# Shaping a nanobody against an arachnid DUF7041 protein

The target is a DUF7041 domain-containing protein from Arachnida, and the sequence here may be just one domain of it. The site consists of two helical stretches and the loop between them, with acidic side chains scattered among hydrophobic ones.

Target sequence: MTGEEKVVPITTNPSINDDSCPAVARVSFKAPLFWRQNPTLYFAQIESQFAIAGITKDETKYHHVVAAIETDVIAQVSDIILNPPEELKYEALKERLIEQFADSETHRLKLLLQEL

The binder is a 123-residue nanobody, which starts as: QVQLVESGGGLVQAGGSLRLSCAASGSIGSFNIRGWYRQAPGKERELVAAIFNLGTTYYADSVKGRFTISRDNAKNTVYLQMNSLKPEDTAVYYCNFILYIRRGGRYRRDTYWGKGTPVTVSS

Modelled complex:
Amino acid sequence: MTGEEKVVPITTNPSINDDSCPAVARVSFKAPLFWRQNPTLYFAQIESQFAIAGITKDETKYHHVVAAIETDVIAQVSDIILNPPEELKYEALKERLIEQFADSETHRLKLLLQEL
Amino acid sequence: QVQLVESGGGLVQAGGSLRLSCAASGSIGSFNIRGWYRQAPGKERELVAAIFNLGTTYYADSVKGRFTISRDNAKNTVYLQMNSLKPEDTAVYYCNFILYIRRGGRYRRDTYWGKGTPVTVSS
């Protein structure tokens, strides 16, 4: 029995709270920590991971990203976290994180140019 | 204060096209999210399309490939080009603008709605 198929992982809980839905074990998904140095690449990566995990709902994606953000980053997007839009929560957070941290690449480029 | 004024609705035959406009009056700066909702009789209001500050767009599955959202930032205006219209697109269309602002050290979300422009698509 055990060992012929993937053993049910200790972390297999459906992304929906499935009190009423007994049947399907889901692969546990944990978003990588947000990478402020290249937010565009971070979102390209995590969207691929969402696709692999079958995560399609905007609100579910939003909660995964919020859980992957460290405290100092949350403080910089607190307006969206505390008062999210009714729709498109993930897309709004994604746009804000990209806007807020795009200057990290510009700052790094400036530092590299100074070191020439 | 900010007021949103929709225009461009009306009656059209199935397969036809309409272009909706929504202009914001008042000077309040850039809006973060601009979009269109619709509400058919007896139905809940649903998001149709949205455009973000960076130009990213969203479309409901029911309109993807037929509708195009665009903007003119100089005029504080958003447009919805609706092509290949179907009777199920019949609804009142509302524009919705969302602004996230910081005022006096506080963050808040200001949400603005238009009064709606009816669209009827006859079969």
């Amino acid at each position: 029995m055990t060992g012929e198929e993937k053993v049910v992982p200790i972390t297999t809980n459906p992304s929906i709270n499935d009190d009423s839905c007994p049947a399907v074990a889901r692969v546990s998904f944990k978003a990588p920590l947000f990478w402020r140095q290249n937010p565009t690449l971070y979102f390209a990566q995590i969207e691929s991971q969402f696709a692999i995990a079958g995560i399609t709902k905007d609100e579910t994606k939003y909660h995964h990203v919020v859980a992957a953000i460290e405290t100092d980053v949350i403080a910089q997007v607190s307006d969206i976290i505390l008062n999210p839009p009714e729709e498109l929560k993930y897309e709004a957070l994604k746009e804000r994180l990209i806007e807020q941290f795009a200057d990290s690449e510009t700052h790094r480029l400036k530092l590299l140019l100074q070191e020439l | 204060q900010v007021q949103l004024v929709e225009s461009g609705g009306g009656l059209v035959q199935a397969g036809g096209s309409l272009r909706l406009s929504c202009a914001a009056s008042g000077s309040i700066g850039s809006f973060n999210i601009r979009g269109w909702y619709r509400q058919a009789p007896g139905k809940e209001r649903e998001l149709v399309a949205a455009i973000f500050n960076l130009g990213t767009t969203y479309y409901a599955d029911s309109v993807k490939g037929r509708f195009t959202i665009s903007r003119d930032n100089a005029k504080n205006t958003v447009y919805l080009q609706m092509n290949s219209l179907k009777p199920e697109d019949t609804a009142v269309y509302y524009c919705n603008f969302i602004l996230y602002i910081r005022r006096g050290g506080r963050y808040r979300r200001d949400t603005y709605w238009g009064k709606g422009t009816p669209v009827t698509v006859s079969s």

Numbering runs sequentially along each chain, with no antibody scheme. On the target, the site covers Ser78 to Leu82 in the first helix, Asn83 to Leu88 in the loop, and Glu91 to Glu99 in the second helix.

Every structure and outcome here is computed, not measured. In each round, a script mutates the incumbent, the best design so far, and the variant is compared with it.

## The target loop and the CDR2 face

Is Y100V with R109F a gain, a loss or neutral for binding? A large predicted loss. In the starting CDR3, Tyr100 rests against target Asp79 and Ile80 and hydrogen-bonds to the Asn83 backbone. Binder Arg109 lies along target Asn83 and Pro85 and bonds to the Pro84 backbone. Neither new side chain can form such bonds, which may be why the variant has no reliable pose.

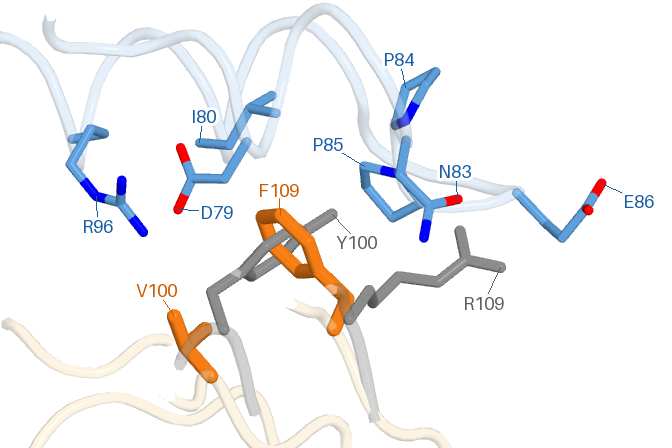
Y100V and R109F laid onto the earlier pose near target Asp79, Asn83 and Pro84, with old side chains gray, new ones orange and target residues blue. Throughout, dashed lines are the polar contacts of just the one model drawn; only those that persist from model to model count as bonds in the text.

If only improvements are worth keeping, does G55S with T56D qualify? It doesn't; predicted binding goes down. Binder Gly55 and Thr56 only graze target Glu95 and Glu91, respectively, and the variant cannot be placed with confidence. An aspartate near two glutamates could be repelled, or the CDR2 turn may need glycine's flexibility.

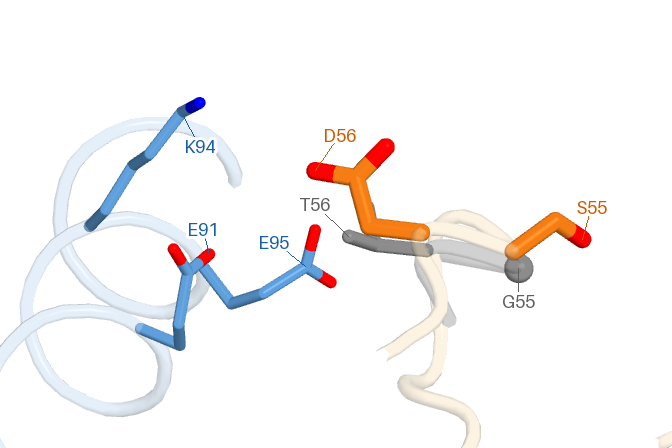
G55S and T56D beside target Glu91, Lys94 and Glu95.

Is F52K predicted to strengthen or weaken binding? To weaken it greatly. Binder Phe52 covers a patch formed by target Leu88, Glu91, Ala92 and Glu95. Lysine might seem a natural partner for the glutamates, yet it yields no convincing complex. The patch probably needs a nonpolar partner, as even glutamate offers a hydrocarbon stem to lean on.

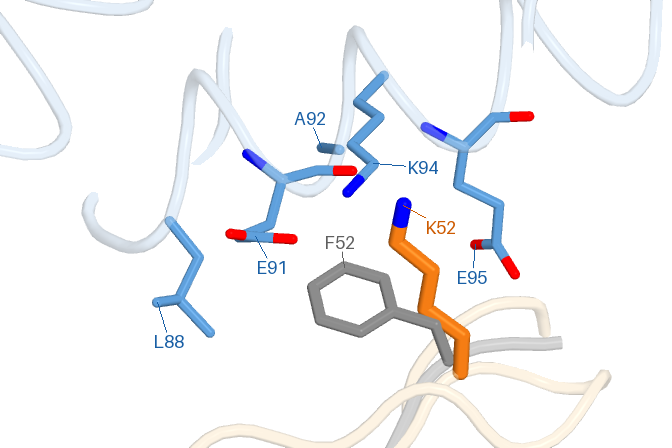
F52K laid onto the earlier pose, among target Leu88, Glu91, Ala92 and Glu95.

Any binding penalty from N32D with R109F? Yes, a heavy one is predicted, and the pose becomes uncertain. Asn32, in CDR1, brushes target Glu95 and Arg96, so aspartate would bring a negative charge near both. The binder also gives up the Arg109 side chain that bonds to target Pro84. This round cannot separate the two effects.

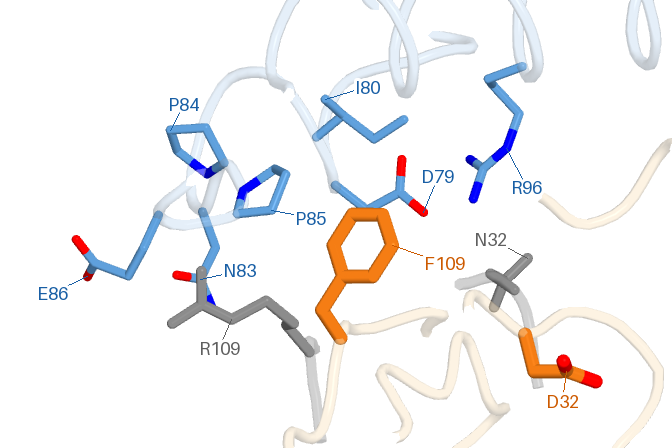
N32D and R109F laid onto the earlier pose, with target Asn83, Pro84, Pro85 and Arg96.

What does I33V with N53Q do to binding? It severely impairs predicted binding. Binder Ile33 sits against target Pro85, while binder Asn53 has a backbone hydrogen bond with target Glu95. Shortening one side chain and lengthening the other, each by a single carbon, leaves no dependable pose. The contacts don't explain so large an effect.

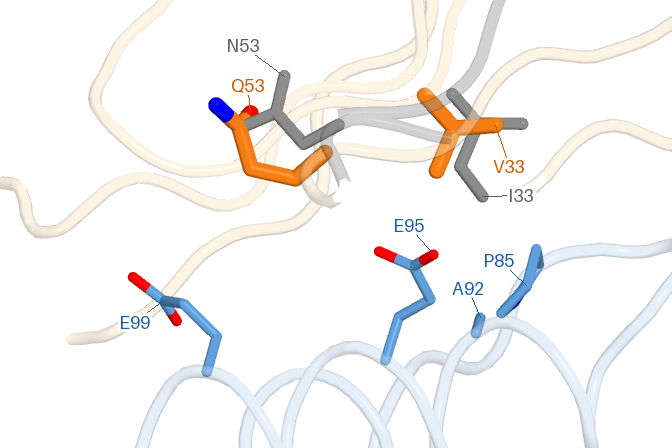
I33V and N53Q with target Pro85, Ala92, Glu95 and Glu99.

Is the nanobody a worse binder after R109Y? Yes, it is predicted to bind far worse. This isolates binder position 109, and changing it alone is enough to unsettle the modelled complex. Tyrosine can donate a hydrogen bond, but it probably cannot copy arginine's flexible reach to the target's Pro84 backbone, and it brings no positive charge to this acidic loop.

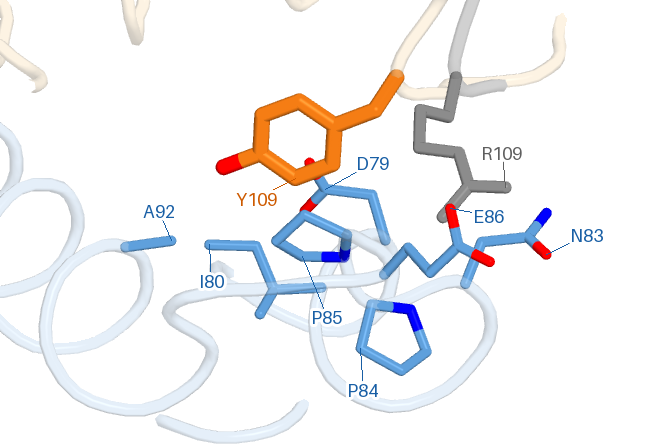
R109Y beside target Asn83, Pro84, Pro85 and Glu86.

Does Y58L count as a gain, a loss or neutral? A large loss in computed binding. Tyr58, in CDR2, leans on target Leu88, whereas the leucine variant finds no trustworthy pose. Hydrophobicity alone appears insufficient here. The starting design remains the incumbent.

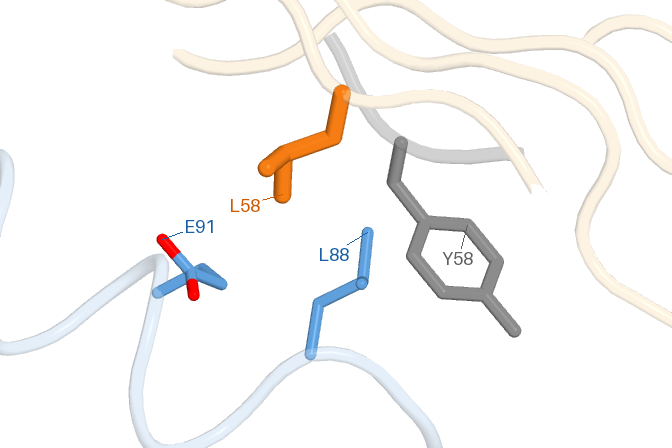
Y58L near target Leu88 and Glu91.

## CDR3 and the outer ends of the site

On a budget that covers only better binders, does Y107P qualify? It does; predicted binding rises sharply, and it becomes the incumbent. Binder Pro107 touches target Asp79 just as the tyrosine did. The new contacts appear elsewhere: binder Phe31 settles against target Glu95 and Arg96, and binder Thr56 hydrogen-bonds to that same glutamate. Removing a bulky ring from CDR3 may let the other loops sit closer.

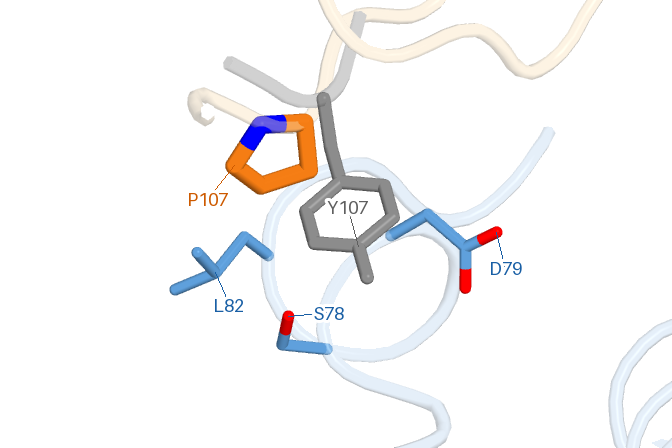
Y107P against target Ser78, Asp79 and Leu82.

Is N53S with I101P expected to strengthen or weaken binding? To strengthen it, and both mutations are carried forward. In the incumbent, Asn53 hydrogen-bonds to target Glu99, while its serine replacement has no lasting contact. Binder position 101 has none before or after. The contacts don't account for the gain, though proline could stiffen CDR3 in a useful shape.

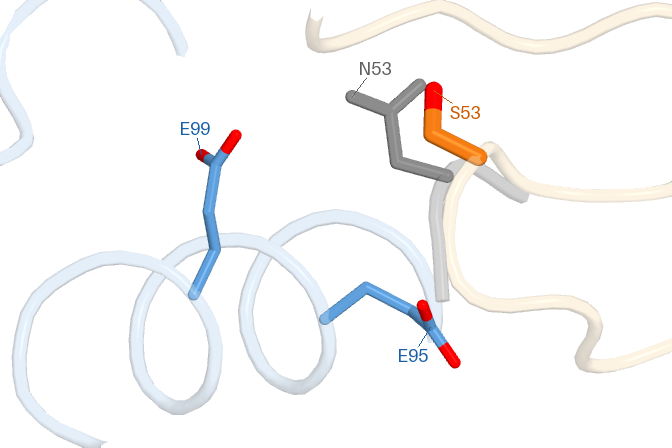
N53S near target Glu95 and Glu99.

## Around target Leu88 and the second helix

Does S30P with F52W carry a binding penalty? Yes, a steep predicted one. Binder Trp52 meets the same four target residues as phenylalanine, and binder Thr56 even adds a backbone hydrogen bond to target Glu95. In CDR1, Pro30 loses only serine's faint touch on target Glu99. These contacts leave the loss unexplained; the larger ring may fit poorly, or proline may strain the loop.

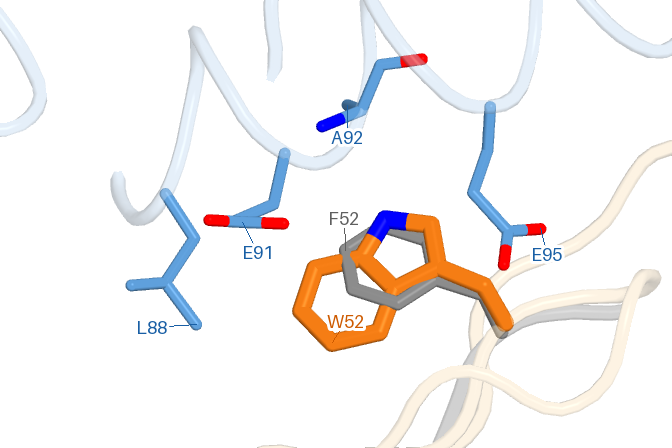
F52W among target Leu88, Glu91, Ala92 and Glu95.

How does F52L with R109G affect binding? It impairs modelled binding. Binder Leu52 keeps target Glu91 and Glu95 but lets go of Leu88 and Ala92, and binder Gly109 loses arginine's hold on target Pro84 and Pro85. Binder Phe31 also slips off target Ile80 and Glu99. New backbone bonds from CDR2 to target Glu95 apparently cannot compensate, and either mutation could be responsible.

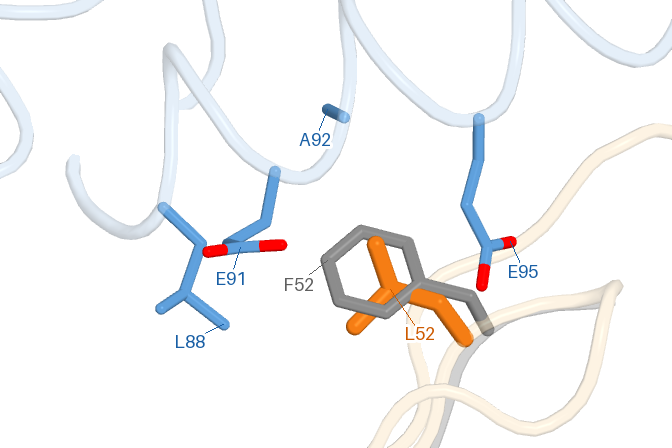
F52L with target Leu88, Glu91, Ala92 and Glu95.

Is Y58K with I98V a worse binder than the incumbent? No, it is predicted to bind about the same, so the incumbent stays. Binder Lys58 preserves the contact with target Leu88 and adds a salt bridge to Glu91. The binder's own residue 98 loses a marginal touch on target Pro85, and framework Tyr37 replaces Leu47 against target Glu87. Lysine's long stem and charged tip may explain why it is tolerated in this pair when leucine alone is not.

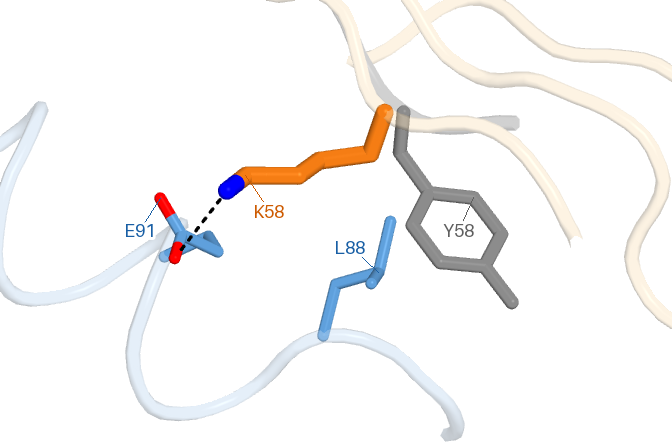
Y58K beside target Leu88 and Glu91.

Gain, loss or neutral for F31N with Y58M? A large predicted loss. Binder Phe31 spans both target helices, touching Ile80, Glu95, Arg96 and Glu99, while asparagine reaches only Arg96. Binder Met58 trades target Leu88 for Glu91, and two contacts with the target loop, at Pro85 and Glu87, also disappear. Reduced hydrophobic packing is a likely cause, and both mutations may contribute.

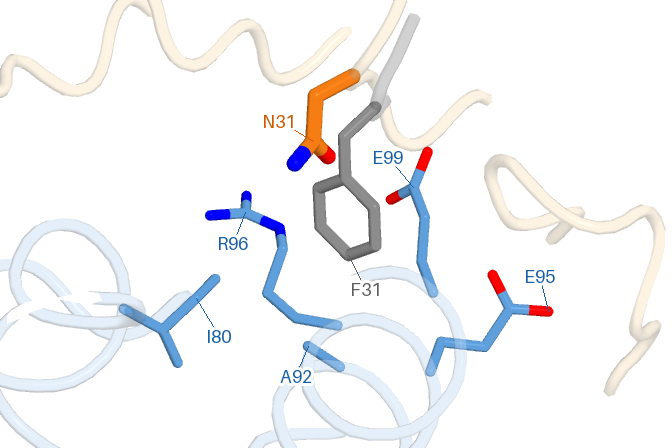
F31N among target Ile80, Glu95, Arg96 and Glu99.

## Across the two helices

If only stronger binders make the cut, does Y100S? It doesn't; predicted binding falls steeply. The incumbent's Tyr100 lies across target Asp79, Ile80 and Asn83 and bonds to the Asn83 backbone. With serine, no clear pose emerges. It retains a hydroxyl, but is presumably too short to make that bond or replace the ring's surface.

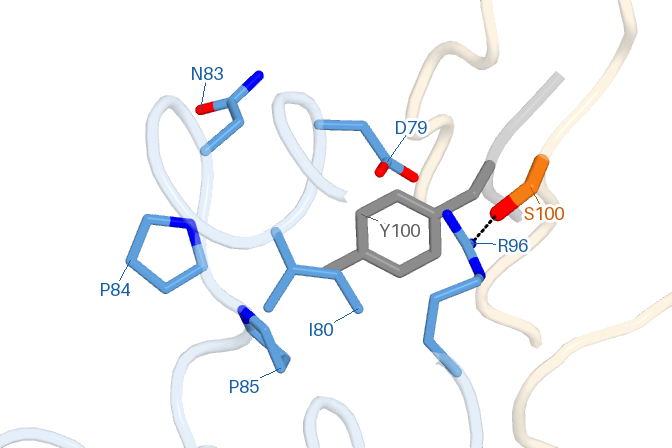
Y100S near target Asp79, Ile80 and Asn83.

Is S30G with F52L predicted to strengthen or weaken binding? To strengthen it, and the pair joins the incumbent. Binder Leu52 gives up target Leu88 but holds Glu91, Ala92 and Glu95. Binder Gly30 makes no stable contact, while its neighbor Phe31 exchanges target Glu99 for Ala92. In CDR2, Ser53 and Gly55 gain backbone hydrogen bonds to target Glu95.

A more flexible CDR1 and a smaller side chain at binder position 52 may together let CDR2 close around that glutamate. Neither mutation earns the credit alone, but the result suggests that losing Arg109 contributed to the earlier setback with F52L.

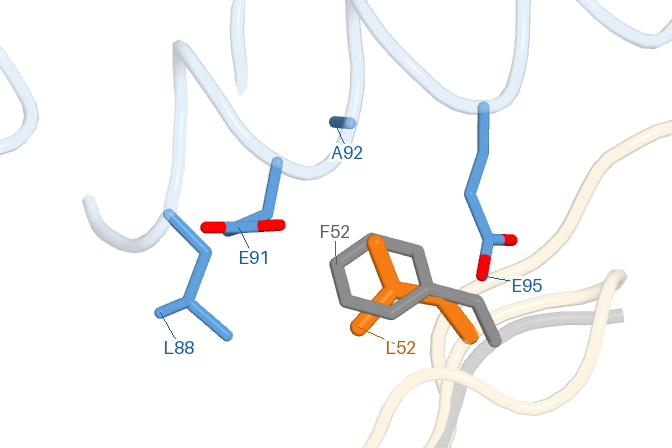
F52L against target Leu88, Glu91, Ala92 and Glu95.

Is there a binding penalty for F31W with Y100I? Yes, the computed penalty is large. Binder Trp31 gains a hydrogen bond to target Glu95 but leaves Arg96. Binder Ile100 still touches target Asp79 and Ile80, yet loses Asn83 and its backbone bond. Meanwhile, binder Pro107 lifts off target Ser78 and Asp79, and binder Arg102 approaches the like-charged target Arg96. This suggests a poorly seated CDR3, without showing which mutation causes it.

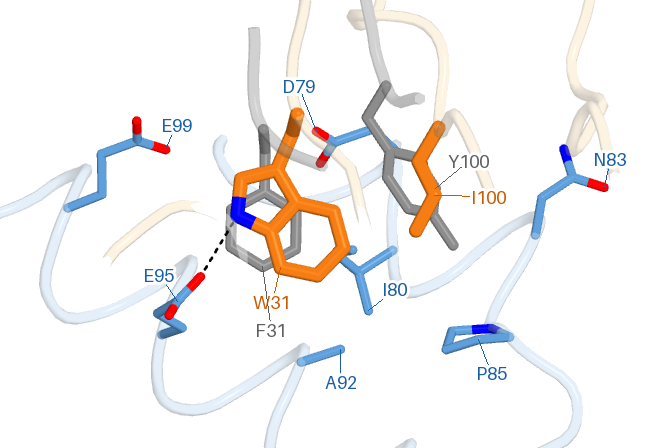
F31W and Y100I with target Asp79, Ile80, Asn83, Ala92 and Glu95.

What does P107M do to binding? It leaves predicted binding essentially unchanged, so proline stays. Binder Pro107 touches target Ser78, Asp79 and Leu82; methionine keeps only Leu82 but adds a backbone hydrogen bond with target Asn83. The exchange seems even, which suggests that the Y107P gain owes more to removing tyrosine than to proline's rigidity.

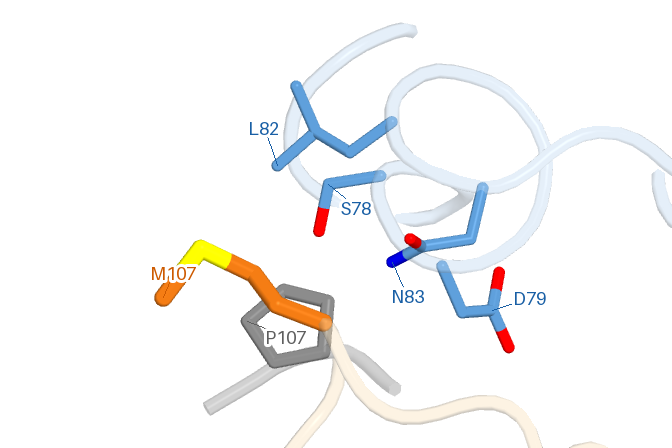
P107M beside target Ser78, Asp79, Leu82 and Asn83.

## The whole interface

The best design carries S30G, F52L, N53S, I101P and Y107P. It is predicted to bind far better than the starting nanobody, and its interface is modelled with confidence.

Final sequence: QVQLVESGGGLVQAGGSLRLSCAASGSIGGFNIRGWYRQAPGKERELVAAILSLGTTYYADSVKGRFTISRDNAKNTVYLQMNSLKPEDTAVYYCNFILYPRRGGRPRRDTYWGKGTPVTVSS

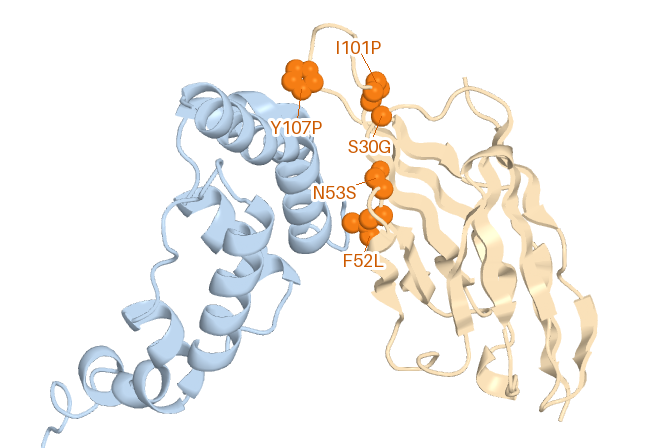
The final complex, with the target pale blue, the binder pale orange and side chains that differ from the start as orange spheres.

Along the target loop, the predictions favor long side chains that both pack and bond to exposed backbone. Binder Tyr100 does this at target Asn83, and binder Arg109 bonds to target Pro84, with a salt bridge to Glu86 in the final model. Every variant that replaces either fares worse. Binder Ile33, Leu47 and Tyr58 add packing on target Pro85, Glu87 and Leu88, and lysine is a plausible alternative at binder position 58.

On the helices, the predictions favor binder Phe31 bridging target Ile80 and the second helix, a medium-sized hydrophobe at binder position 52 (leucine, paired with Gly30), and proline or methionine at 107. Binder Ser53 through Thr56 form a turn that surrounds target Glu95 with backbone hydrogen bonds.

The clearest things to avoid in the binder are lysine at 52, leucine at 58, serine at 100, and tyrosine at 107 or 109. Paired mutations also cast doubt on tryptophan at 31 or 52 and on new acids near the target's glutamates. Acidic as this site is, its predicted preference is for well-fitted packing and backbone hydrogen bonds, with positive charge only in particular places.